User: The target is a polymerase beta nucleotidyltransferase domain-containing protein from Campylobacterales.

Target sequence: MKLIPTKNQAIINILQEYFRNQSFTFVLLFGSYANGTQSEMSDIDIGLFFSEEVDYMELGYHTAKLSSLLDKKVDLISLNDLYKKDPLIAFEILDNHQCLVCNNQEKYIRFKTVTQLAYLDNKPLIELNRANLLKRIEQKNTIGKRNYVREN

Starting minibinder: SAEIRRFIEKANAAIAGYTERIRQVEEAGNAGSERARRKRKRLERNLQSTVDELKELLEKLAQ

Advisor: Every structure and binding effect discussed here is predicted by a model rather than measured.

User: What does changing binder tyrosine 18 to phenylalanine do?

Advisor: Tyr18, on the first helix, rests against target Gly60 and hydrogen-bonds to the backbone of Tyr56 and Gly60. The edit is expected to hurt. The new design has no reliable placement on the target, probably because phenylalanine lacks the hydroxyl that makes those bonds.

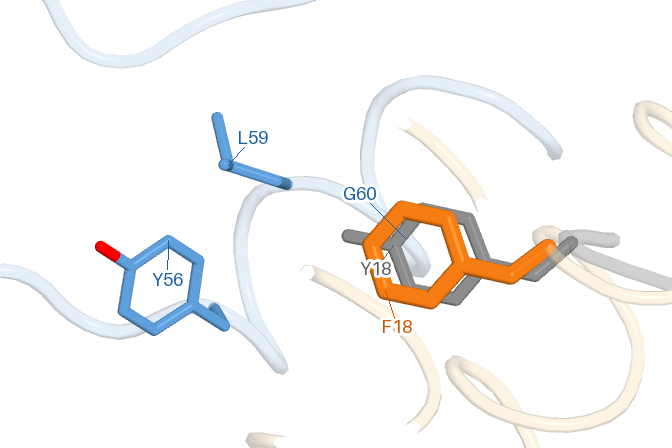
Tyrosine 18 to phenylalanine, with the old side chain gray, the new one orange, and target Tyr56, Leu59 and Gly60 blue. The close-ups each come from a single predicted structure, whose polar contacts are dashed; some don't hold up in repeat predictions, and the text doesn't count them.

User: And aspartate 52 to glutamate?

Advisor: Asp52, on the binder's second helix, makes no lasting contact with the target. Computed binding is about the same, so the starting sequence remains the working design. Glutamate keeps the charge and finds no partner either.

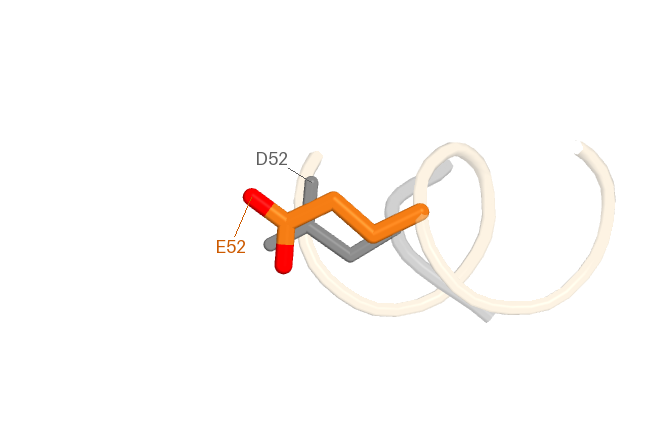
Aspartate 52 to glutamate, with no target residue close enough to draw.

User: What about alanine 14 to leucine?

Advisor: Ala14, on the first helix, sits against target Met57 and Gly60. This design is a poorer predicted binder. Its pose is uncertain, and leucine may be too bulky for a spot where the helix lies so close to the target.

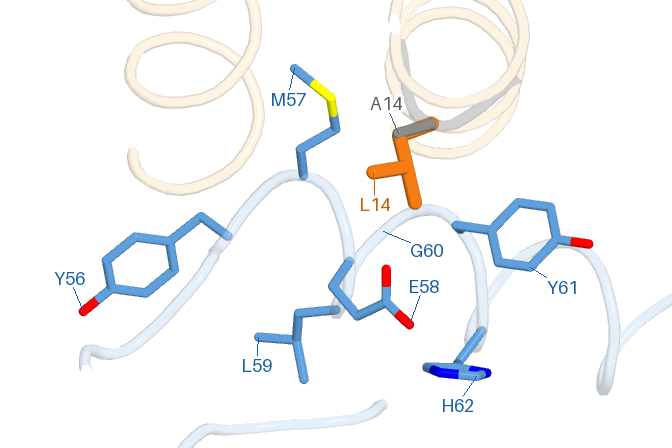
Alanine 14 to leucine, laid onto the working design's pose near target Met57 and Gly60.

User: And arginine 45 to isoleucine?

Advisor: Arg45, on the second helix, has no consistent partner on the target. The result is a predicted loss. The binder can no longer be placed with confidence, and the contacts do not explain why.

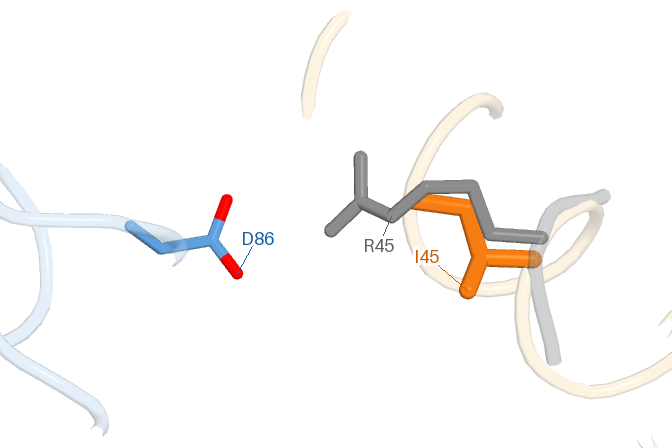
Arginine 45 to isoleucine, overlaid on the working design's pose near target Asp86.

User: Suppose lysine 10 and lysine 39 both go to histidine?

Advisor: On the first helix, Lys10 forms a salt bridge with target Glu58 and touches Tyr61. On the second, Lys39 bridges to target Asp43 and Asp75. Computed binding goes down, and no clear pose emerges. Mostly neutral histidine probably replaces those charges poorly, though the two edits' effects cannot be separated here.

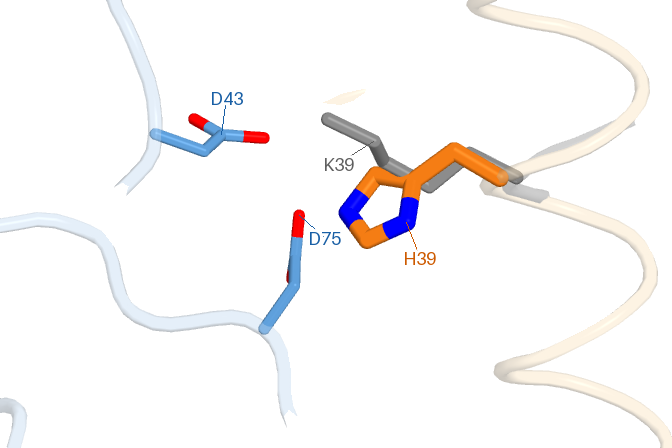
Lysine 39 to histidine, laid onto the working design's pose beside target Asp43 and Asp75.

User: What does lysine 39 to asparagine do on its own?

Advisor: Lys39 lies against target Asp75 and pairs with both it and Asp43. This design underperforms in silico, with no dependable pose. Asparagine is short and uncharged, so the likely cause is the loss of both salt bridges.

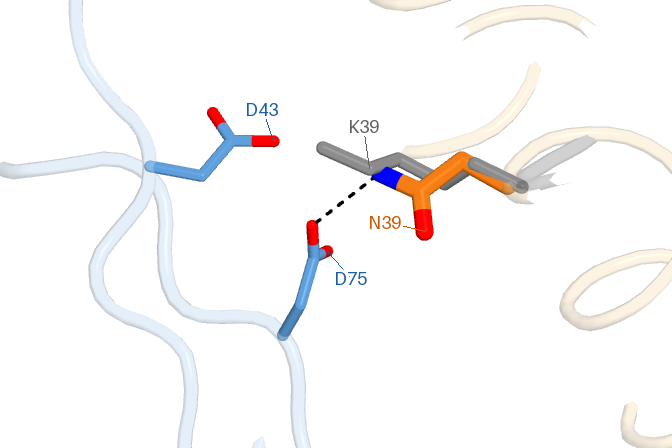
Lysine 39 to asparagine, with target Asp43 and Asp75.

User: How about alanine 14 to arginine?

Advisor: This replaces the methyl group tucked against target Met57 and Gly60. It is expected to hurt, and the binder's placement becomes doubtful. Arginine and leucine differ in chemistry but are both much larger than alanine, which suggests that space is the limit here.

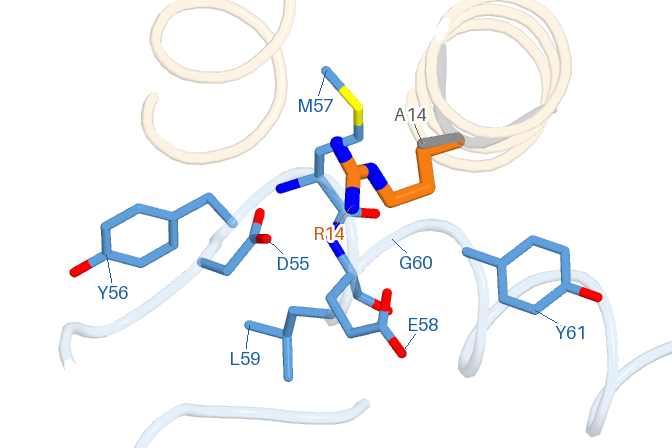
Alanine 14 to arginine, overlaid on the working design's pose near target Met57, Glu58 and Gly60.

User: What happens with asparagine 12 to isoleucine?

Advisor: Asn12, on the first helix, does not regularly touch the target. The edit is a predicted gain, and this becomes the working design. Ile12 has no regular contact either, so the interface offers no explanation. Isoleucine suits a helix better than asparagine does and may steady the binder's fold.

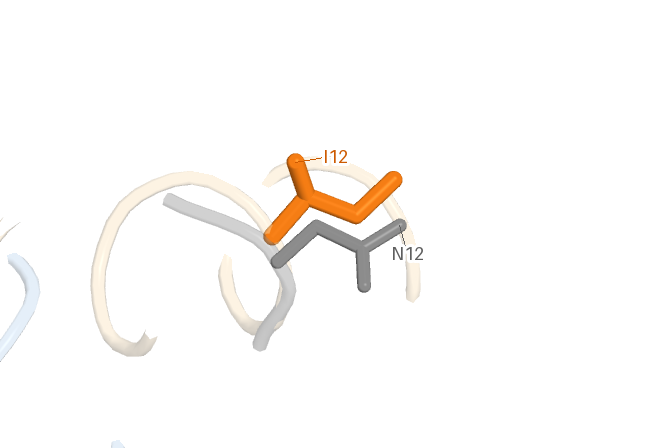
Asparagine 12 to isoleucine, with no target residue near enough to show.

User: And arginine 35 to tyrosine together with lysine 39 to glutamate?

Advisor: Both are on the second helix. In the working design, Arg35 forms a salt bridge with target Glu92, and Lys39 with target Asp43 and Asp75. Computed binding goes down sharply, leaving no trustworthy pose. Glutamate probably repels the two aspartates, and tyrosine cannot supply arginine's charge, but each edit's share is unknown.

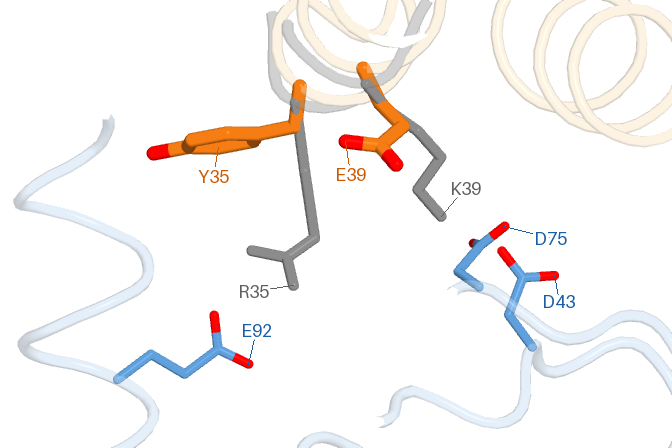
Arginine 35 to tyrosine and lysine 39 to glutamate, laid onto the working design's pose with target Asp43, Asp75 and Glu92.

User: What about glutamate 20 to arginine?

Advisor: Glu20, on the first helix, holds no stable contact with the target. The design is a poorer predicted binder. Arg20 holds none either, so the contacts leave this result unexplained.

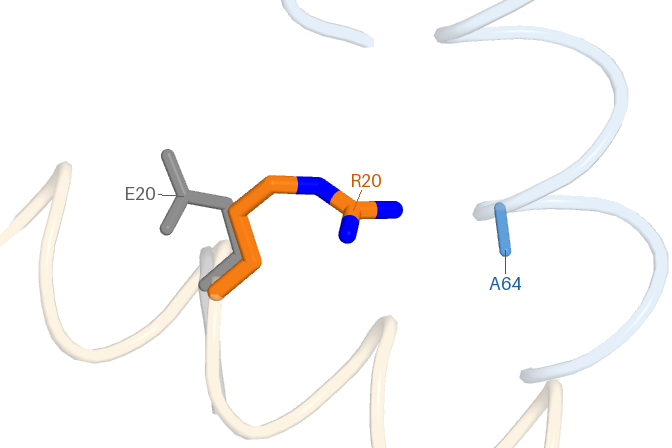
Glutamate 20 to arginine, with target Ala64.

User: How does alanine 13 to glutamate fare?

Advisor: Ala13, on the first helix, leans on target Tyr61. Predicted binding is essentially unchanged, and the edit is not kept. Glu13 touches the same tyrosine, so this position seems to have room for a longer side chain without profiting from it.

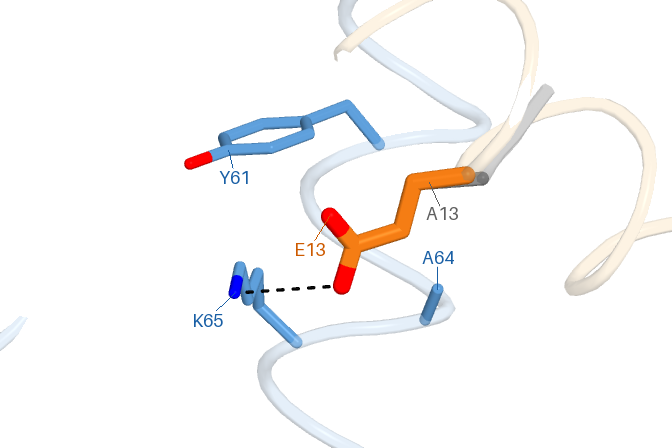
Alanine 13 to glutamate, with target Tyr61, Ala64 and Lys65.

User: Suppose alanine 2 to lysine is combined with glutamate 53 to lysine?

Advisor: Ala2, at the start of the first helix, has no persistent target contact. Glu53, on the second, rests on target Met57 and lies near Asp55, another negative charge. The pair outperforms the working design in silico, and both edits are carried forward. Lys2 finds no partner, and Lys53 only grazes Met57. Relief of the repulsion with Asp55 is a plausible reason, though neither edit is tested alone.

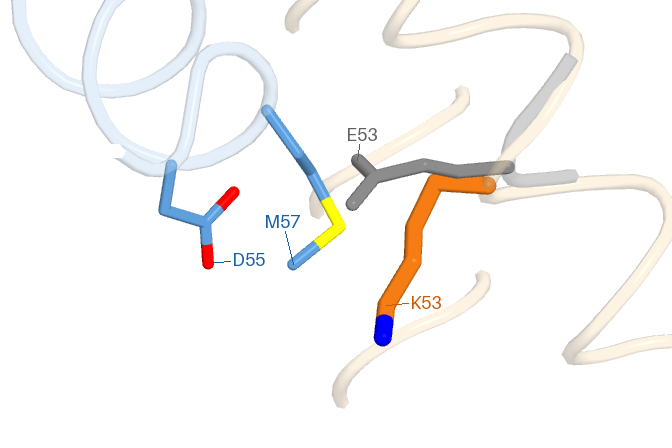
Glutamate 53 to lysine, with target Asp55 and Met57.

User: What does arginine 21 to methionine do?

Advisor: Arg21, on the first helix, makes salt bridges with target Asp43 and Asp75. Computed binding stays about level, so the working design keeps arginine. Met21 settles against target Thr63 and Asp75, and binder Arg42 gains a salt bridge to Asp75. Meanwhile, binder Phe7 and Lys10 lose their packing against target Met57, as does Lys39 against Asp75. These changes may roughly cancel.

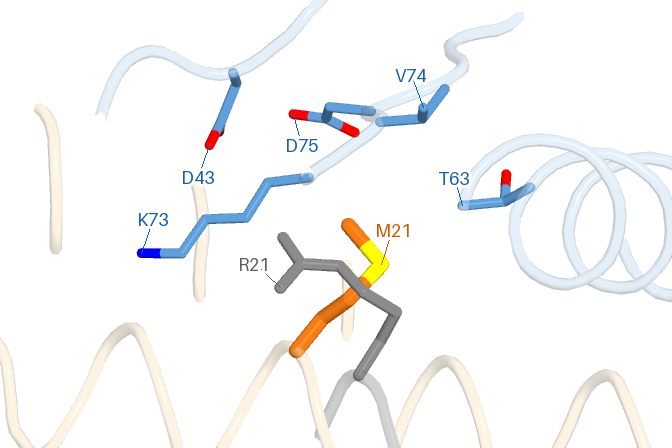
Arginine 21 to methionine, with target Asp43, Thr63 and Asp75.

User: And arginine 35 to alanine with asparagine 46 to lysine?

Advisor: On the second helix, Arg35 pairs with target Glu92 and Asn46 lies against target Tyr56. This is a large predicted loss, and the pose is unresolved. Alanine cannot make the salt bridge, and lysine may fit poorly beside Tyr56. Either or both could be responsible.

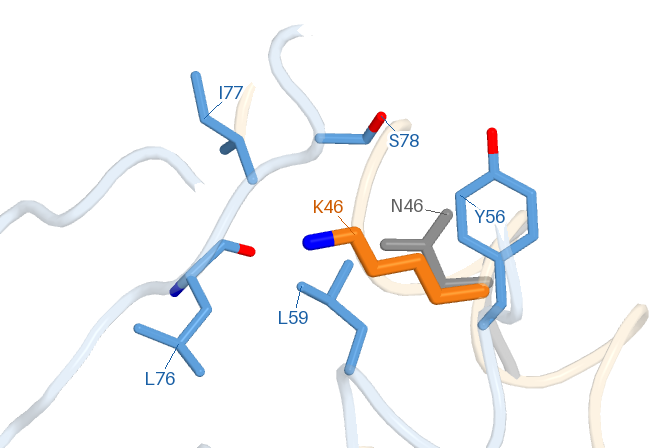
Asparagine 46 to lysine, overlaid on the working design's pose near target Tyr56, Leu59 and Ile77.

User: What about glycine 17 to alanine?

Advisor: Gly17, on the first helix, just brushes target Ala64. Computed binding goes up, and the edit joins the working design. Ala17 nestles against target Thr63 and Ala64. Its methyl group probably fills a small gap, and alanine may also stabilize the helix.

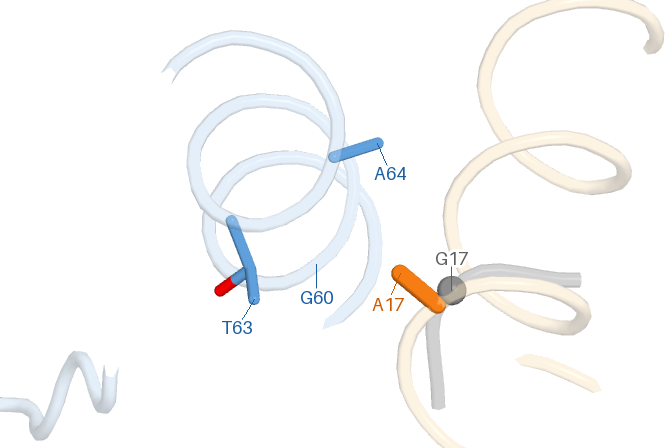
Glycine 17 to alanine, with target Gly60, Thr63 and Ala64.

User: And lysine 55 to tyrosine?

Advisor: Binder Lys55, on the second helix, has no sustained contact with the target. The edit makes no appreciable difference to predicted binding and is left out. Tyr55 also lacks a partner, which probably explains why.

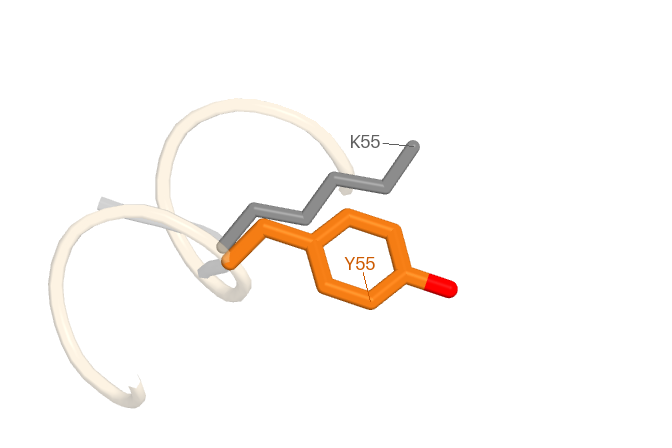
Lysine 55 to tyrosine, with no target residue within drawing range.

User: Which design is best overall?

Advisor: It is the working design with four edits: alanine 2 to lysine, asparagine 12 to isoleucine, glycine 17 to alanine and glutamate 53 to lysine. It is a far better predicted binder than the start, and its interface is modelled with confidence.

Final sequence: SKEIRRFIEKAIAAIAAYTERIRQVEEAGNAGSERARRKRKRLERNLQSTVDKLKELLEKLAQ

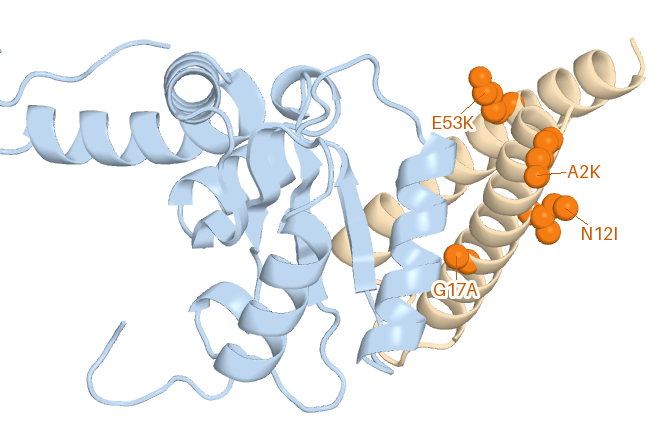
The final complex, with the target pale blue, the binder pale orange and the side chains that differ from the start as orange spheres.

User: What does this target want from a binder?

Advisor: The predictions favor positive side chains opposite its acidic residues. Binder Lys39, facing target Asp43 and Asp75, has the clearest support, while Arg21 shares those partners but can give way to methionine. Binder Lys10, Arg35 and Arg42 pair with target Glu58, Glu92 and Asp86 respectively, though none is edited alone.

They also favor a close fit along the target helix from Tyr56 to Ala64. On the binder, that means a small residue at 14, alanine over glycine at 17, and tyrosine at 18, whose hydroxyl reaches the target backbone. Binder Phe7, Ala11 and Thr50 cover target Met57, while binder Asn46 and Ser49 meet target Tyr56.

The predictions argue against bulk at 14, removing the hydroxyl at 18, losing the positive charge at 39 and, less certainly, an acidic residue at 53 near target Asp55. Positions without steady contacts matter too: computed binding prefers isoleucine to asparagine at 12, glutamate to arginine at 20, and arginine to isoleucine at 45.